# Side-chain swaps in a nanobody against a DUF3347 protein

A valine on a helix of the target, a DUF3347 domain-containing protein from Bacteroidota, lay against both the framework and CDR3 of the starting nanobody. Every structure and outcome described here was predicted by computation, and none was measured.

Target sequence: MKNCMKSIVVIFVFLVGLQHVNAQETVLKEVLLTTLNSVNELDLSNLKTEDLMEYNTGLTDRIYEILESDKVEKEKVEAMKILSNDTERDLTDLLGKKMHKKYVKLMEDQLKPLIKKDKTLKHLF

Starting nanobody: QVQLQESGGGLVQAGGSLRLSCAASGRTDSIDIVAWFRQTPGKEREFVAAIIWHNGITLYADSVKGRLTISRGNAKNTVSLQMNVLKPDDTAVYYCAAIELTGRGPYYYWGQGTQVTVSS

Numbering is sequential along each chain and follows no antibody scheme. The valine, target V27, touched binder F37, F47 and I99, while nearby V31 met binder I33, I52 and L59. Each candidate was built on the best design so far, the template, and compared with it. Swapped residues always belong to the binder.

## L59F, G105D and Y108K

L59 in CDR2 rested on target E30, V31 and T34. In CDR3, G105 grazed target V16 and Q19, and Y108 lay against Q24 and hydrogen-bonded to its backbone. The candidate ranked far lower and was dropped. No reliable pose emerged, so the effects of a bulkier ring and the new charges could not be separated.

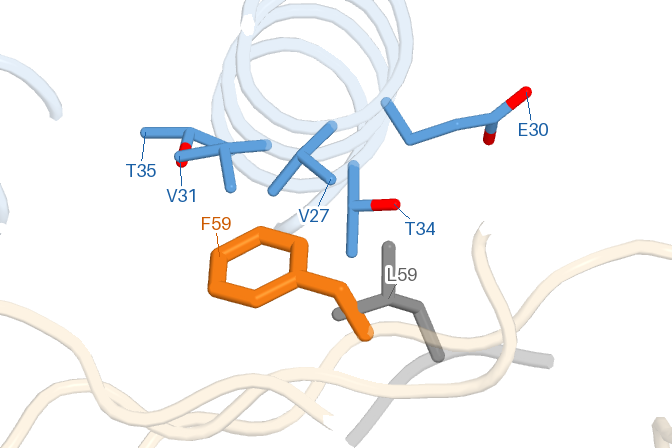
L59F with target V27, E30, V31, T34 and T35; close-ups show the old side chain in gray, the new one in orange and target residues in blue. Each close-up shows one of several predicted models, with close polar atoms joined by dashes; only those that persist from model to model count as bonds in the text.

## R104E

R104 in CDR3 touched target Q19 and hydrogen-bonded to it through its own backbone. With the charge reversed, the design ranked about the same, and the template stayed. E104 lost the packing but kept the hydrogen bond, which probably explained the tolerance, since a backbone bond needs no particular side chain.

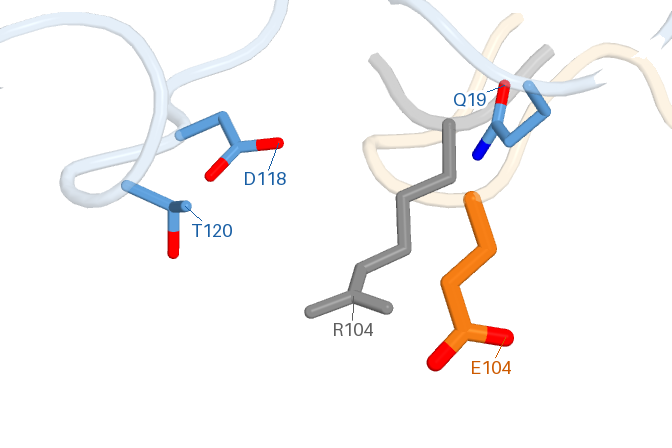
R104E with target Q19, D118 and T120.

## L59N and Y108K

These swaps replaced the leucine on target E30, V31 and T34 and the tyrosine on Q24. The result was a far poorer predicted binder, with no dependable pose, and was discarded. Asparagine may have suited the valine surface badly, but Y108K, shared with the first candidate, could equally have accounted for both losses.

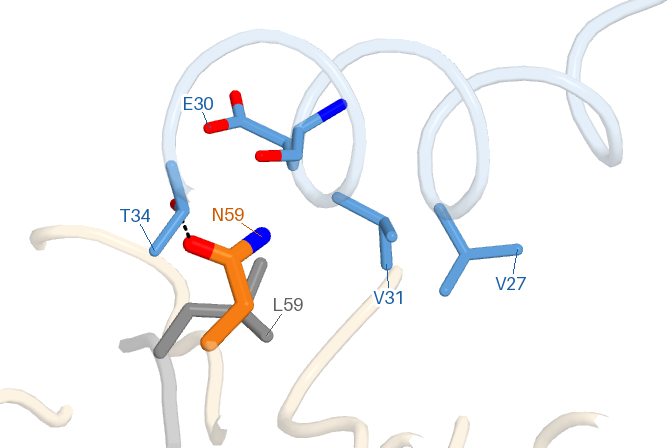
L59N with target V27, E30, V31 and T34.

## I33M and A50S

I33 in CDR1 packed against target V31, and A50 in CDR2 brushed V27. This candidate was predicted to bind worse and was not kept. Its placement was uncertain. A flexible methionine or a polar serine might have fitted the valines less well, though neither was tested alone.

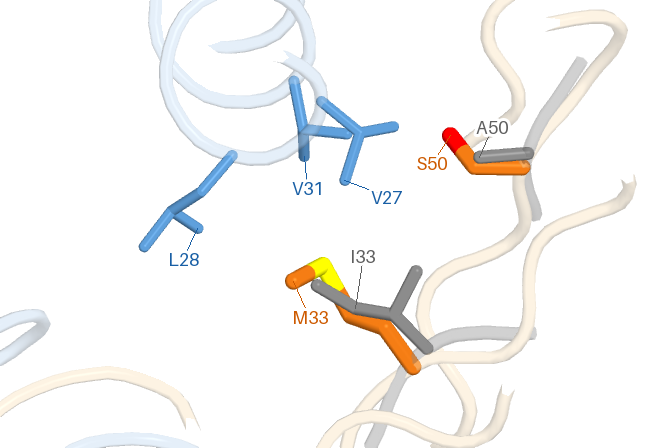
I33M and A50S with target V27, L28 and V31.

## D29S and P106E

D29 in CDR1 had no lasting contact with the target, whereas P106 in CDR3 sat on target E25 and L28. The pair ranked higher and became the template.

S29 also stayed clear of the target. E106 packed against target T26 and L28 and hydrogen-bonded to T26 and the L28 backbone, while binder Y108 lost its packing on Q24. Glutamate offers polar groups that proline lacks, making it the likelier source of the gain, although the swaps were not separated.

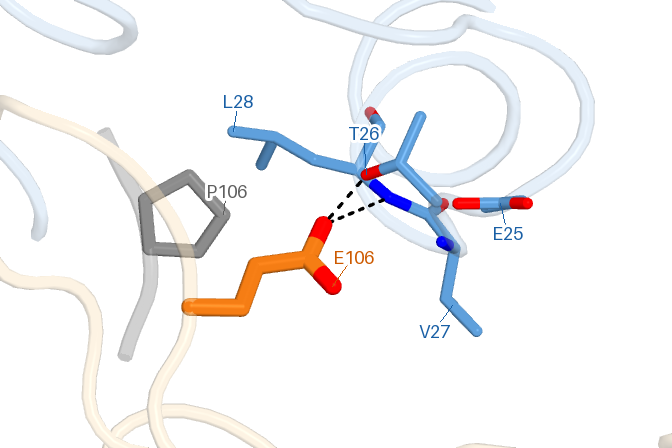
P106E with target E25, T26, V27 and L28.

## I57D and E106Y

I57 in CDR2 leaned on target T35, and E106 held the new bonds to T26 and L28. Replacing both gave a far poorer predicted binder, which was set aside. No trustworthy pose was found. A charge in place of a nonpolar contact, or a ring in place of the carboxylate, could each have been costly.

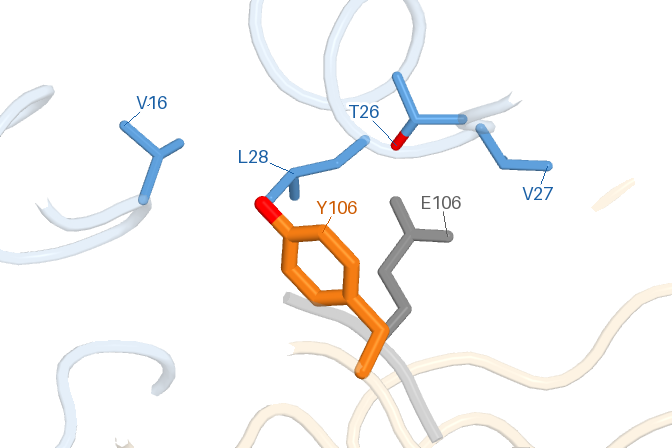
E106Y, with the variant laid onto the earlier design's pose, beside target V16, T26, V27 and L28.

## D32N and T102G

D32 in CDR1 touched target L114 and formed a salt bridge with K116, a residue that T102 in CDR3 only skimmed. The candidate ranked far lower, leaving the template in place. It had no well-defined pose. Neutral asparagine cannot form the salt bridge and glycine may have loosened the loop, so either swap might have been responsible.

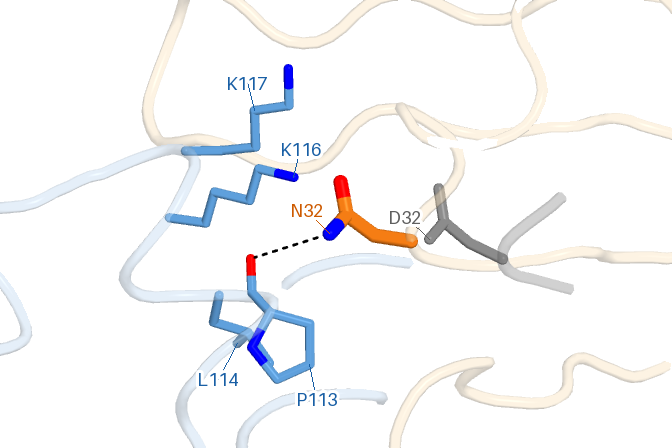
D32N with target P113, L114, K116 and K117.

## L101E, T102L and Y108F

Within CDR3, L101 packed against target L28 and L114, while T102 and Y108 lightly touched K116 and V27, respectively. This combination was predicted to bind far worse and was dropped. The complex could not be placed reliably. A carboxylate between target leucines was a plausible cause, but the other swaps could have contributed.

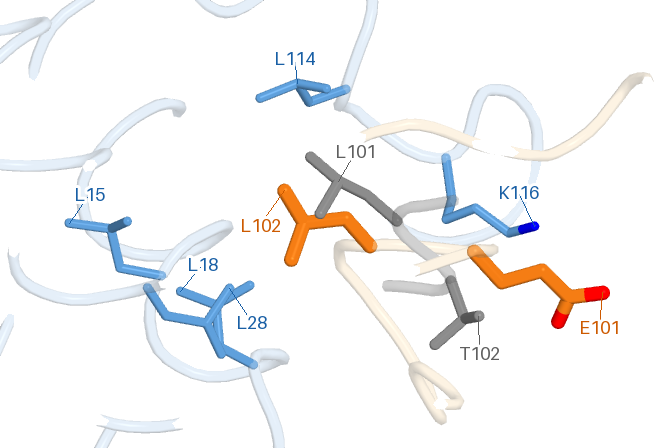
T102L and L101E with target L15, L18, L28, L114 and K116.

## Y108W

In this template, Y108 made only glancing contact with target V27. Tryptophan ranked lower and was not adopted. Its larger ring packed against target Q24 and V27, but binder R104 lost its packing on Q19 and E106 its bond to the L28 backbone. Accommodating the ring may have disturbed the rest of CDR3 in this setting.

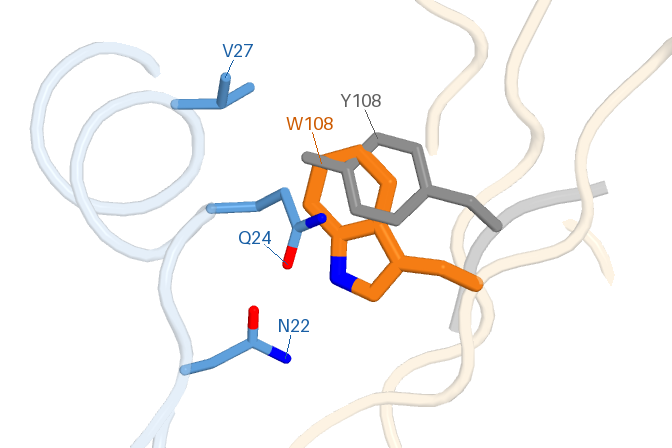
Y108W with target N22, Q24 and V27.

## G103D

G103 in CDR3 lay at the edge of the interface, grazing target L15, V16, G17 and K116. Aspartate gave a better predicted binder, which became the template.

D103 only brushed target K116 and K117. Binder I52 lost packing on L114, R104 lost packing on Q19, and E106 lost its bond to the L28 backbone. These contacts did not explain the gain, though attraction to the nearby lysines or a less flexible loop may have helped.

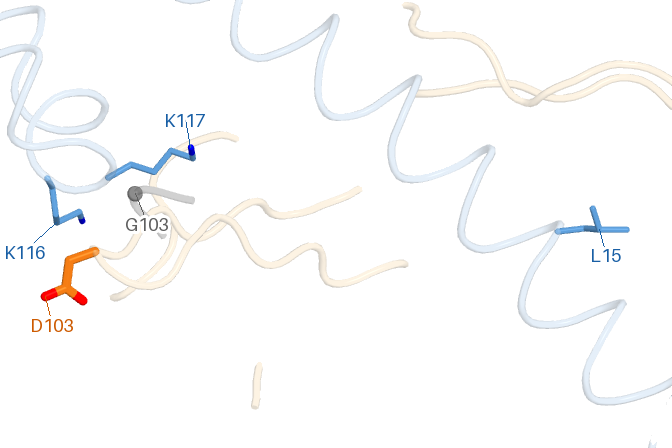
G103D with target L15, K116 and K117.

## I33W, N55H and Y108E

I33 rested on target V31, and N55 in CDR2 skimmed Q110. Y108 once again lay against Q24 and bonded to its backbone. The candidate ranked far lower and was discarded. Without a credible pose, crowding at V31 and loss of the aromatic ring at Q24 remained only possible explanations.

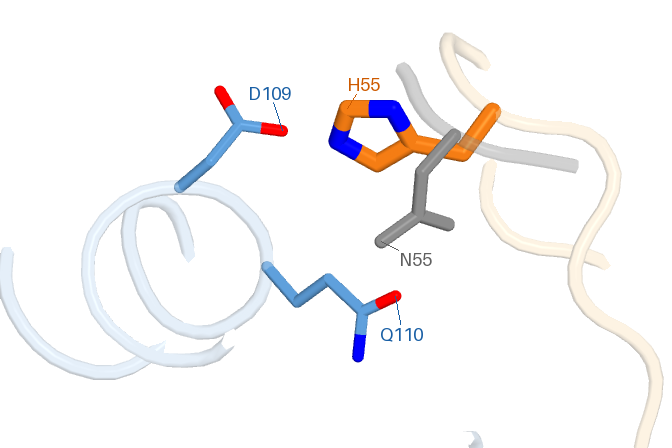
N55H, with the variant laid onto the earlier design's pose, beside target D109 and Q110.

## L101R and G105S

L101 now packed against target L28, P113, L114 and K117, and its backbone hydrogen-bonded to K116. G105 grazed K117. The swapped design was predicted to bind far worse, so the template stood. No reliable pose was obtained. Arginine would have brought positive charge into a largely nonpolar spot flanked by lysines, and serine might also have restricted the loop.

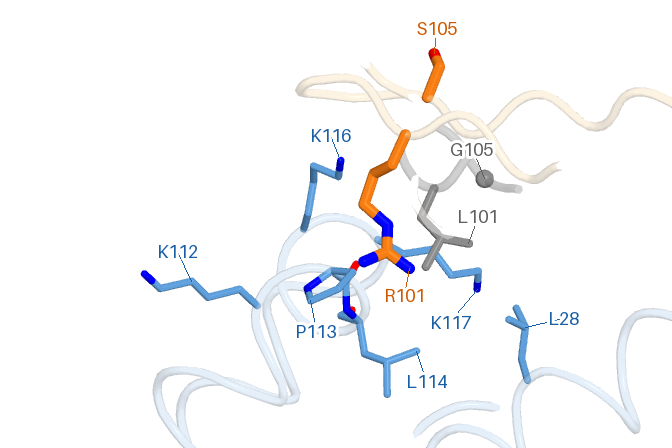
L101R and G105S, with the variant laid onto the earlier design's pose, beside target L28, K112, P113, L114, K116 and K117.

## T58Y, L101F and T102I

T58 in CDR2 brushed target T34, L101 occupied the same spot between L28 and L114, and T102 skimmed K116 and K117. This candidate was a poorer predicted binder and was not kept.

The pose shifted. F101 packed against target L15, L28, L114 and K116 without the backbone bond, I102 grazed K116, and Y58 made no lasting contact. Binder F47 moved from target V27 to E30 and T34, and I33 gained L114, while I52 left V31 and H54 left P113. The bulkier side chains may have pushed the nanobody off its earlier seat.

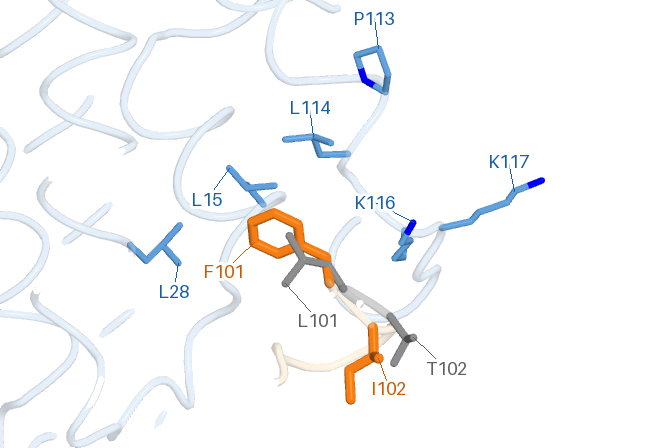
L101F and T102I with target L15, L28, P113, L114, K116 and K117.

## Y108F

This swap removed only the hydroxyl of Y108, the residue that packed against target Q24 and bonded to its backbone. The design ranked far lower and was dropped. F108 kept the packing but lost the hydrogen bond and gained nothing in exchange, suggesting that a ring of this size relied on the polar anchor.

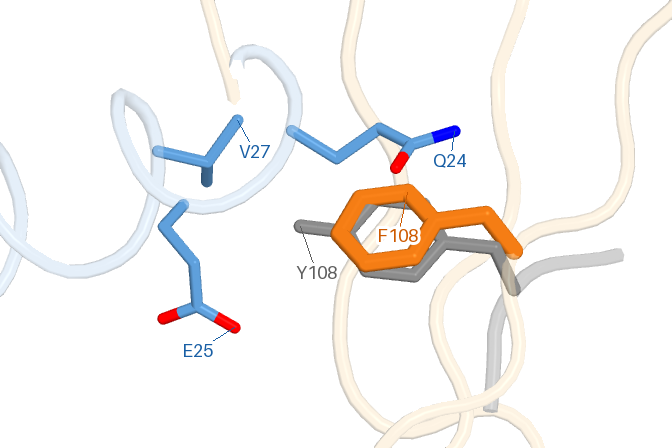
Y108F with target Q24, E25 and V27.

## D103E, R104E and Y108W

D103 lightly touched target K116 and K117, R104 no longer had a steady partner, and Y108 held its packing and hydrogen bond at Q24. Together, the swaps were predicted to bind better and were carried forward.

The longer E103 reached target K119, packing against it and forming a salt bridge. E104 made no lasting contact. W108 gave up the hydrogen bond but, unlike phenylalanine, covered V27 as well as Q24. On earlier templates, Y108W alone had ranked lower and R104E alone about the same. The salt bridge was therefore a plausible source of the gain, but no swap was isolated in this setting.

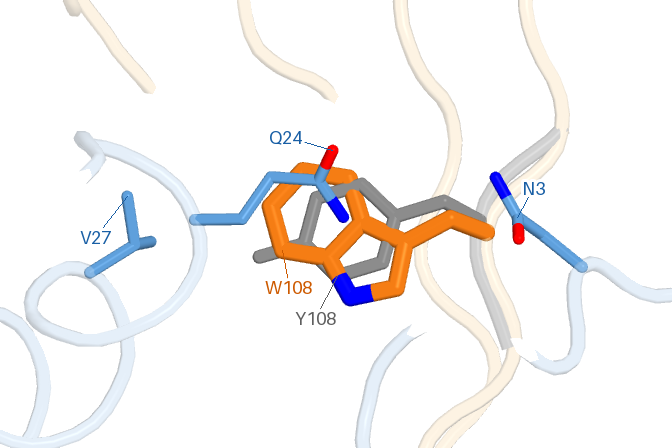
Y108W, with the old binder laid onto the new pose, beside target N3, Q24 and V27.

## The resulting design

That last candidate was the best overall. It carried D29S, G103E, R104E, P106E and Y108W, ranked far higher than the starting nanobody and had a confidently predicted interface.

Final nanobody: QVQLQESGGGLVQAGGSLRLSCAASGRTSSIDIVAWFRQTPGKEREFVAAIIWHNGITLYADSVKGRLTISRGNAKNTVSLQMNVLKPDDTAVYYCAAIELTEEGEYWYWGQGTQVTVSS

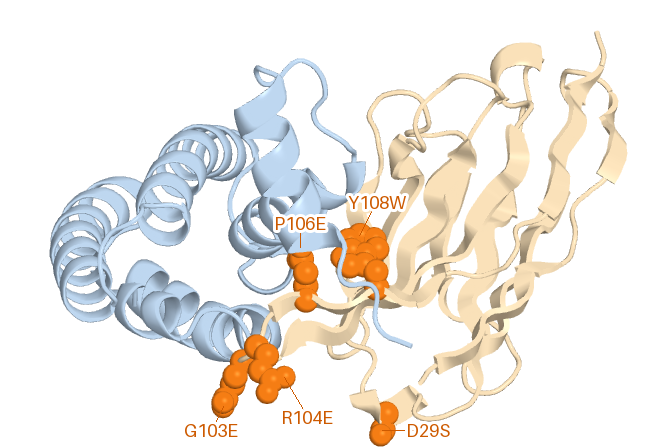
The whole final complex, with the target in pale blue, the binder in pale orange and side chains that differ from the start as orange spheres.

## What this target wants from a binder

The predictions favored nonpolar cover for target V27, L28 and V31. Binder F37 and F47 covered V27, while I33, I52 and L59 met V31, and I57 extended the contact to T35, S38 and Q110. L101 linked target L28 to P113 and K117, with H54 nearby packing on Q110 and P113 and bonding to the D109 backbone. Candidates with charged, polar or bulkier replacements at binder 33, 57, 59 or 101 all ranked lower, although each carried other swaps too.

Along the lysine-rich edge, the predictions favored acidic side chains. Binder D32 paired with target K116 and E103 with K119, while E106 lay against L28 and K117.

At target Q24, beside binder W110, they favored a large aromatic residue at position 108: tyrosine with its hydrogen bond, or tryptophan in the company of E103 and E104. Phenylalanine there was the clearest thing to avoid, and charged residues at that position appeared only in far poorer predicted binders.